# Changing a nanobody's interface with a MobA-like protein

The target is a MobA-like NTP transferase domain-containing protein from Bacillota, possibly just one domain of it.

Target sequence: MDIALIYMASGRGRRFGSNKLLYALNGRPLYQYGFIQLQEAARLLHRQEDMCCRLWVVSPYEEILDWCRKQGACVQKNSQAAEGMAASVRLGTACAGTAGAYAFFAADQPFIQGQTIVFFLRGFIRSGRSLGCMACGPRKGNPAIFLARYRPKLLALQGDTGGRQILRDHSEEVWYFSAAAEELQDIDTREDLKQALKML

Starting nanobody, with both chains numbered sequentially: QVQLQESGGGLVQAGGSLRLSCVASGRISDDDIMVWFRQAPGKERKFVAAILDGETLYAESVKGRFTISRDNAKNTVHLQMNSLKPEDTAVYYCHSNLAKSGGEYWGKGTQVTVSS

A model of the two together, with the target as the first chain:
Amino acid sequence: MDIALIYMASGRGRRFGSNKLLYALNGRPLYQYGFIQLQEAARLLHRQEDMCCRLWVVSPYEEILDWCRKQGACVQKNSQAAEGMAASVRLGTACAGTAGAYAFFAADQPFIQGQTIVFFLRGFIRSGRSLGCMACGPRKGNPAIFLARYRPKLLALQGDTGGRQILRDHSEEVWYFSAAAEELQDIDTREDLKQALKML
Amino acid sequence: QVQLQESGGGLVQAGGSLRLSCVASGRISDDDIMVWFRQAPGKERKFVAAILDGETLYAESVKGRFTISRDNAKNTVHLQMNSLKPEDTAVYYCHSNLAKSGGEYWGKGTQVTVSS
């Protein structure tokens, strides 16, 4: 199966007061943590010859695009990032073109692990389900994956909800992957950063 | 509809071993992800280990000490826990998102207590 991996690095960090994705966490900008793990996951899946994975990065920030391009990722500038999450999902889906599935990853989750991403993607394919997302108890979040038949719905998304609305509207078709709580943890505030430093 | 039941917990001294079992009331297969979680008093539930079609994933804190395995003929998943430490004290939960049934299932848990 051909899977588009879409790394969404468009968040503004409203409650953070500045661009949270560029803030250094233990000497490394926040957006790089998840990217490195996602790139490693793609490498592992390719070596096993089970799946073909291509990585796209969507961001309004030229610094993020430049760095990710140098790492070998395809990049796409998101000049509509201020409109909300749906703009990032639409753009990522469009720039990835035709694929068997579309998987979306958040750039503010610094503790997600490449091996966990591998299990999520392989488990989804084996599930035979058409939608999937990562969860811990009642908490559901990214990554999330959508089979190709959802491409029209992904391209039609509006507002701030992103792909979450599709998952809610088709909840009986969702496969849930249970992961450690820290892997789903995102960074939204400066207090979140302080707690994240303690976890390193 | 599937039910999961853990067993094999108990009290053990540090450095000791325990083997947990999780029996499913319905059929499980190599396409199903089987997971062990644990929860210490007052803390969040934490991932321990997962198995999918012979491939395994471990939390860093248990790597090299714990081994997950499955016996599909008996609808059972095992967690072999060696070199136990007091920080391994927790209720251990078996979990699965069964691929074909579309359900998410949790066991009731089994207590593991490691004394110094």

Nothing was measured in a lab: the structures are computed, and each effect was judged by how a prediction model scored the interface.

## CDR1 and CDR2 at the helical face

Round 1 changed D53 in the binder's CDR2. D53I was a poorer predicted binder than the starting design, which remained the reference, meaning the best design so far. The aspartate had lain against the target's R126, a helix residue, and formed a salt bridge with it. With isoleucine, the model could not place the nanobody with confidence, so there were no new contacts to inspect. Isoleucine is similar in length but has no charge to offer an arginine, which makes the missing salt bridge a likely cause.

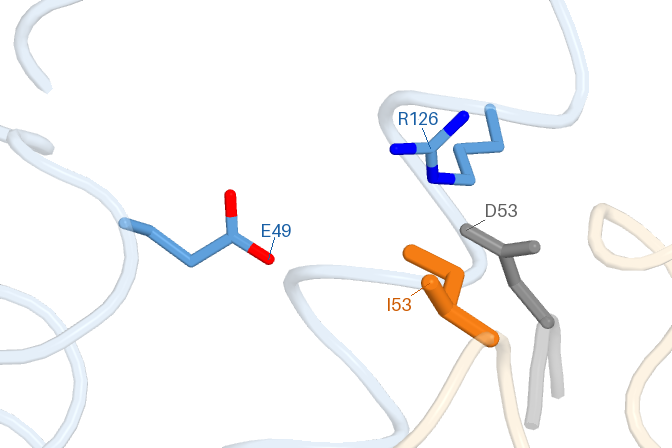
D53I near the target's E49 and R126, with the old side chain in gray, the new one in orange and target residues in blue. The close-ups each come from a single predicted structure, whose polar contacts are dashed; the text goes by what most predictions agree on, which may be fewer bonds.

In round 2, L52E, one position earlier in CDR2, decreased predicted affinity. The leucine had rested against the target's F119, R122 and R126, and the glutamate variant had no dependable binding pose. Two nearby arginines might seem to invite an acid, but this position also touches an aromatic ring, where a charge may be costly to shield from water. The binder's D53 and E55 are close in sequence as well, so another acid may have crowded the loop with negative charge.

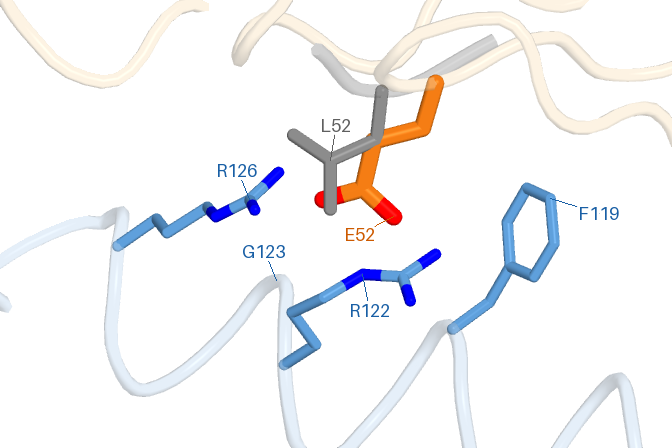
L52E with the target's F119, R122, G123 and R126.

Round 3 tried I33N in CDR1, and it was inferior by the score. The isoleucine had touched G123 on the target's helix and W175 and F177 on a strand, spanning the two elements. The model found no convincing complex for the asparagine variant. Two aromatic rings and a glycine make a largely nonpolar surface, which probably suits a branched hydrocarbon better than an amide that needs hydrogen-bond partners.

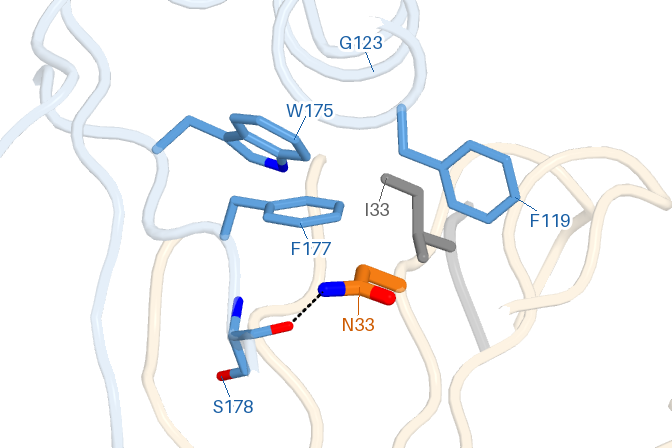
I33N among the target's F119, G123, W175, F177 and S178.

## Polar contacts around the arginines

Round 4 combined H95S and G102D in CDR3, and the pair was expected to hurt binding. In the reference, the binder's H95 touched the target's S178 and hydrogen-bonded to it, while the backbone of G102 hydrogen-bonded to the target's R129. The variant's position on the target was uncertain. Serine may be too short to reach where histidine did, and aspartate may forbid a backbone shape that glycine allows. Because the changes came together, neither could be blamed individually.

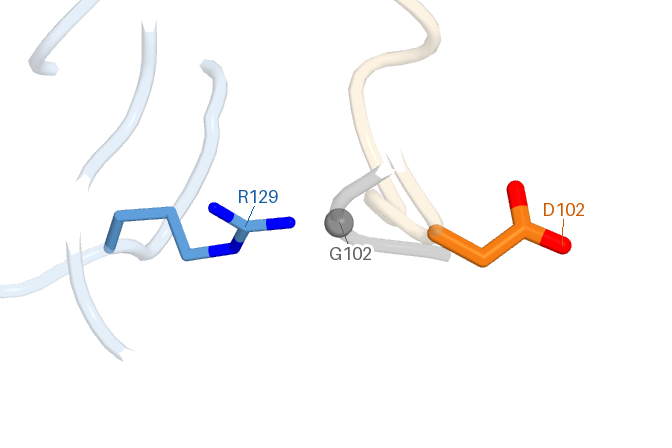
G102D beside the target's R129.

D31A, the CDR1 change of round 5, lowered predicted affinity. Like the binder's D53, D31 had contacted the target's R126 and made a salt bridge to it. Alanine cannot form that bridge, and no reliable pose emerged. Read alongside round 1, this suggested that R126 is best met by both aspartates, one from each loop, since neither made up for losing the other.

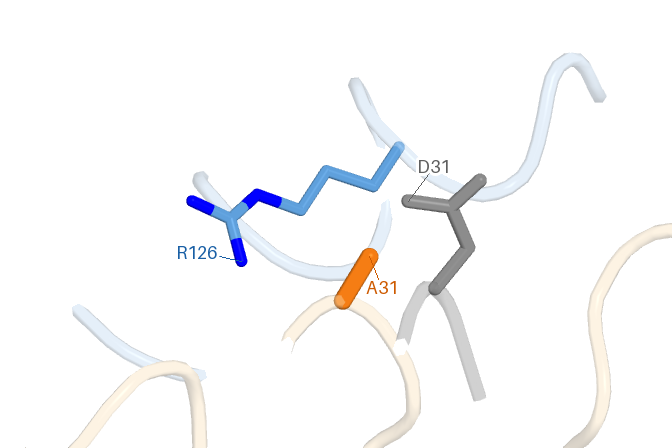
D31A beside the target's R126.

Round 6 returned to CDR2 with L52Q, which was superior by the score and became the reference. Leucine had touched the target's F119, R122 and R126. Glutamine no longer touched R126, but it kept the contact with F119 and added a hydrogen bond to R122. Elsewhere, the binder's I33 gained a contact with F119.

Glutamine has nearly the shape of the glutamate from round 2, so their opposite outcomes point to charge as the difference that mattered. A neutral amide can apparently lie against the ring, as leucine did, and also accept a hydrogen bond from the arginine.

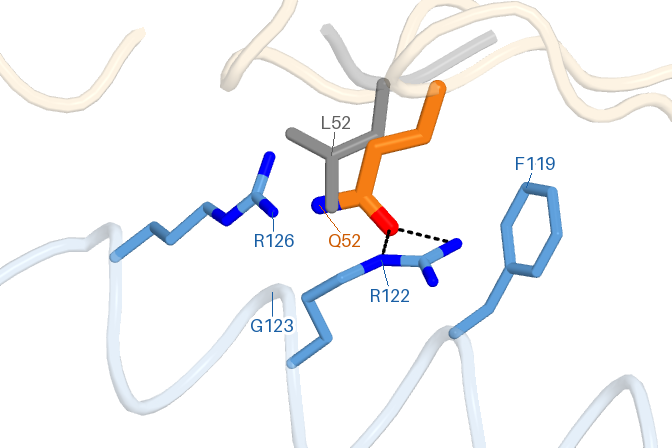
L52Q with the target's F119, R122, G123 and R126.

## The strand and the neighboring F119 patch

In round 7, N97I in CDR3 made a far poorer predicted binder than the L52Q reference. The asparagine only grazed the target's W175, Y176 and F177 in that reference, although in the starting design it had hydrogen-bonded to the backbone of Y176. The isoleucine variant could not be docked with any certainty. A row of aromatic residues can look like a home for a hydrophobic side chain, but a strand also presents polar backbone groups, which isoleucine cannot satisfy.

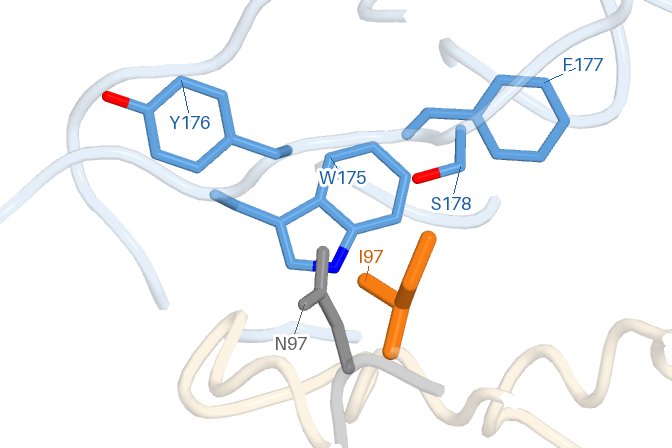
N97I laid onto the earlier design's pose, with the target's W175, Y176, F177 and S178.

Round 8 tested N97Y, and predicted affinity fell sharply. This variant also lacked a trustworthy pose. Tyrosine can hydrogen-bond, but its hydroxyl sits at the far end of a large ring. Both replacements were bulkier and more hydrophobic than asparagine, so the position may need a compact polar group. The reference's faint contacts did not by themselves explain losses this large.

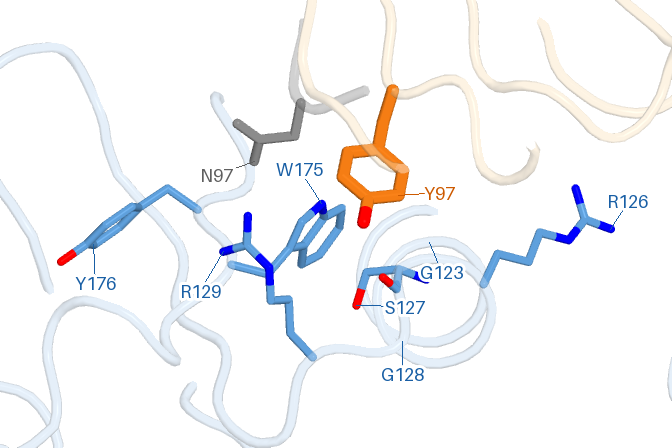
N97Y with the target's R126, S127, R129, W175 and Y176 among the surrounding residues.

L57Y, in CDR2, was far inferior by the score in round 9. The leucine had nestled against Q115 and F119 on the target's helix, whereas the tyrosine variant had no well-defined placement. A long, rigid ring may not fit a space that leucine fills, and burying the hydroxyl could have added a further cost.

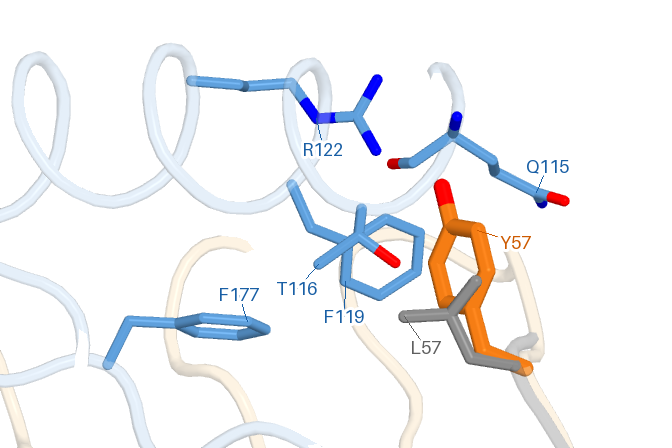
L57Y laid onto the earlier design's pose, near the target's Q115, T116, F119, R122 and F177.

Round 10 tried L57F, which was also expected to hurt binding badly. Again, a leucine touching the target's Q115 and F119 gave way to a complex the model was unsure of. Phenylalanine is tyrosine without the hydroxyl, so that group could not be the whole explanation for round 9. The size and flat shape shared by the two rings were the likelier problem.

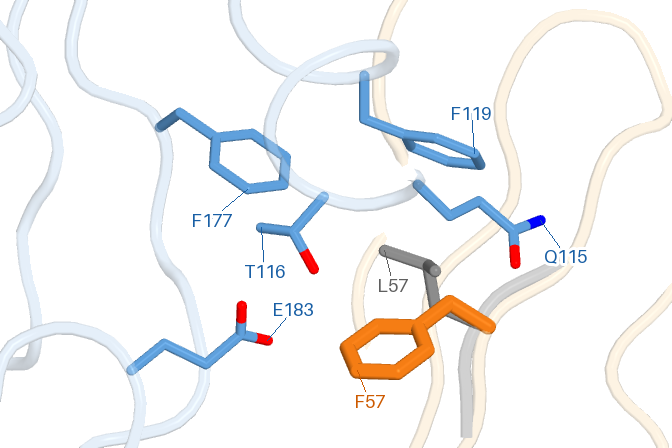
L57F laid onto the earlier design's pose, near the target's Q115, T116, F119, F177 and E183.

With H95Y in round 11, predicted affinity decreased steeply. The binder's histidine, at the base of CDR3, had been touching and hydrogen-bonding to the target's S178. No credible pose was obtained with tyrosine, which keeps a ring but enlarges it and moves the polar group outward. It may have been unable to reproduce the histidine's fit, either against the strand or within the nanobody itself.

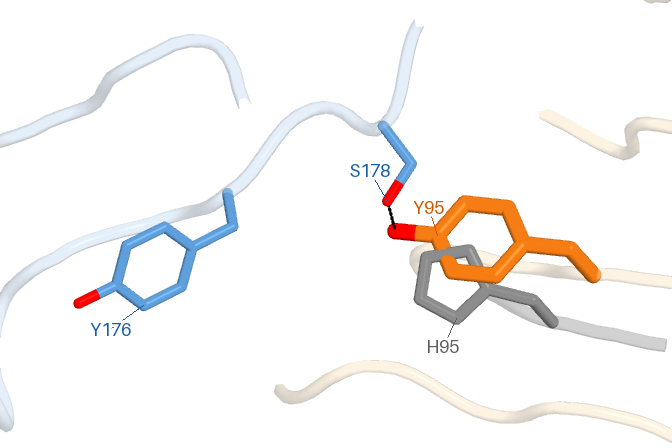
H95Y beside the target's Y176 and S178.

Round 12 paired L57F with H95Q and produced a much poorer predicted binder. The changes replaced the leucine that met the target's Q115 and F119 and the histidine that bonded to S178, and the resulting pose was unreliable. L57F had already caused a large drop alone, so this round said little about glutamine at position 95, except that it did not rescue the design.

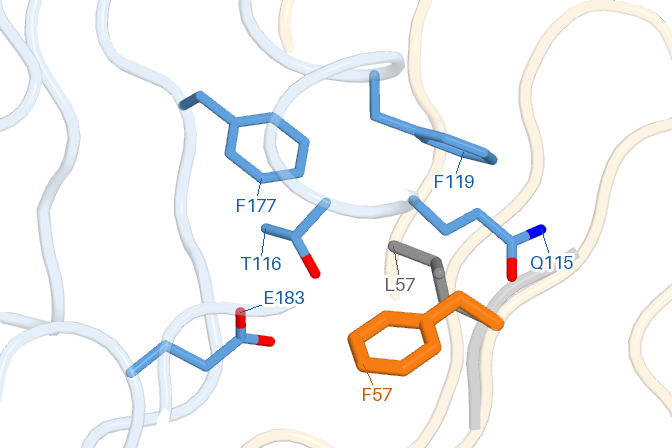
L57F laid onto the earlier design's pose, with the target's Q115, T116, F119, F177 and E183.

## The R129 loop and the wider contact surface

Round 13 introduced G103D in CDR3. It was far superior by the score and became the reference, with L52Q retained. The glycine had made no consistent contact with the target, but the aspartate formed a salt bridge with R129, in a target loop. Other contacts shifted too: the binder's E55 gained a hydrogen bond to the target's Q115, L57 reached F177, and N97 hydrogen-bonded to W175. The bond from the binder's H95 to the target's S178 disappeared.

The new charge pair plausibly anchored CDR3 and helped the rest of the interface settle. Unlike G102, replaced in round 4, G103 had no steady contact to lose. The outcome also suggested that the H95 hydrogen bond was dispensable, so its loss may not explain the earlier results at that position.

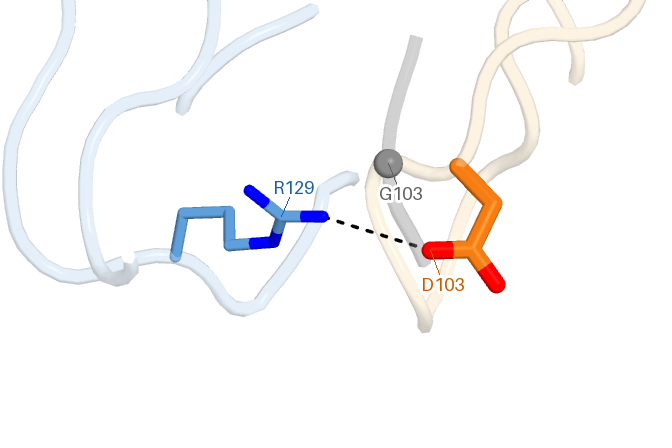
G103D beside the target's R129.

In round 14, E55N in CDR2 and L98F in CDR3 together decreased predicted affinity greatly. The glutamate had hydrogen-bonded to the target's Q115 and lain against F119, while the leucine only brushed S127. The model could not settle on a pose for the variant. Asparagine is shorter than glutamate and uncharged, so it may have fallen short of Q115, and phenylalanine may have disturbed the CDR3 loop. Neither change was tested alone, leaving their shares of the loss unknown.

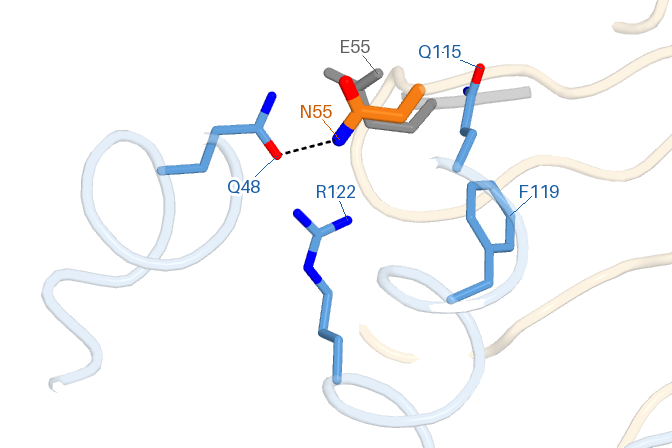
E55N with the target's Q48, Q115, F119 and R122.

Round 15 made the conservative CDR1 change I33V, which was far inferior by the score. Isoleucine had touched three target rings, F119, W175 and F177, and valine kept only F177. The binder's E55 also lost its hydrogen bond to the target's Q115, and L57 lost its contact with F177. Valine is just one carbon smaller, yet that seemed enough to loosen the surrounding interface. Together with I33N, this suggested that the position needs both nonpolar character and isoleucine's reach.

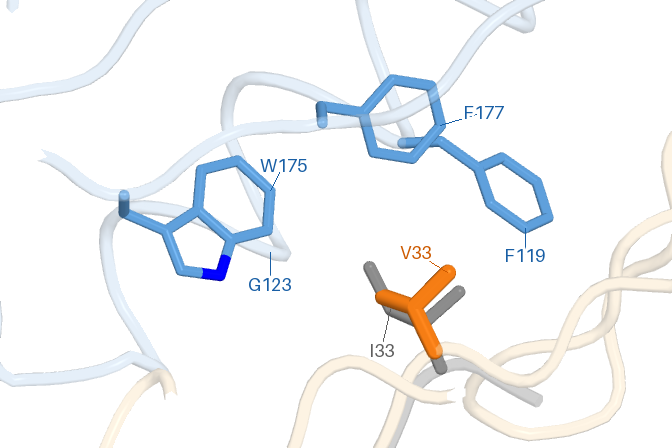
I33V among the target's F119, G123, W175 and F177.

Round 16 combined K100G and E104Q in CDR3, giving a better predicted binder that became the reference. At position 100, lysine and glycine made the same backbone-to-backbone hydrogen bond with the target's R126, so that contact did not need the side chain. At position 104, glutamate had only skimmed the target's Y176, whereas glutamine hydrogen-bonded to its backbone.

An amide can donate a hydrogen bond, which a charged carboxylate cannot, and removing a lysine may have eased repulsion near the target's arginines. Either or both could account for the gain, since no variant separated them.

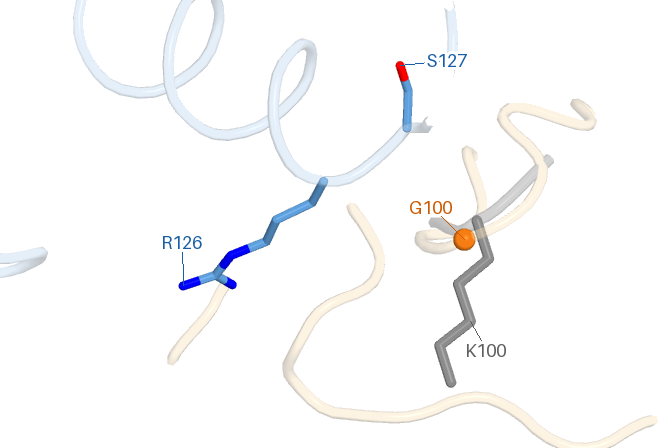
K100G with the target's R126 and S127.

## What this target wants from a binder

The best design overall carried L52Q, G103D, K100G and E104Q. It was a far better predicted binder than the starting design, and its interface was modelled with confidence.

Final sequence: QVQLQESGGGLVQAGGSLRLSCVASGRISDDDIMVWFRQAPGKERKFVAAIQDGETLYAESVKGRFTISRDNAKNTVHLQMNSLKPEDTAVYYCHSNLAGSGDQYWGKGTQVTVSS

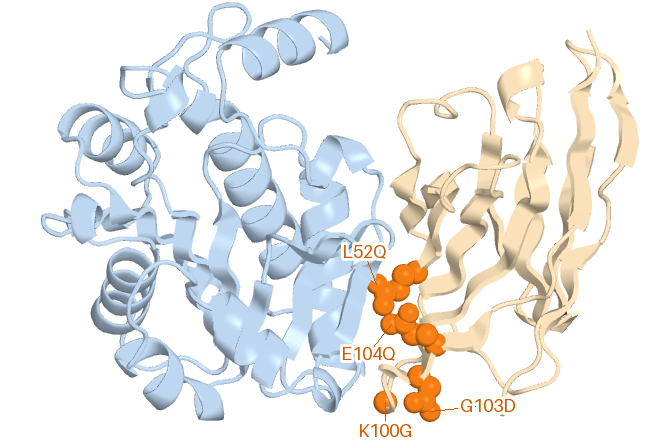
The whole final complex, with the target in pale blue, the binder in pale orange and the side chains that differ from the start as orange spheres.

The predictions favor closely fitted aliphatic side chains against the target's aromatic patch. The binder's I33 spanned F119, W175 and F177, while L57 met Q115, T116, F119 and F177. The framework residues F37 and F47 extended the interface over the target's S178 to A180, though neither was varied.

Around that patch, the predictions favor acids placed to reach the target's arginines: D31 and D53 for R126, and D103 for R129. D53 held its salt bridge despite lying near the target's like-charged E49. In the final model, the binder's E55 also bridged to R122 and hydrogen-bonded to Q48 and Q115. Neutral amides suited the positions where polar groups adjoin aromatic residues, with the binder's Q52 bonding to R122, N97 to W175 and Q104 to the backbone of Y176. Binder residues 100 to 102 engaged R126, S127 and R129 through their own backbone, and were all small in the final design.

The predictions argue against shortening I33 or making it polar, replacing D31 or D53 with nonpolar residues, and putting an acid at position 52. They also disfavor aromatic rings at 57, bulky hydrophobic residues at 97 and tyrosine at 95.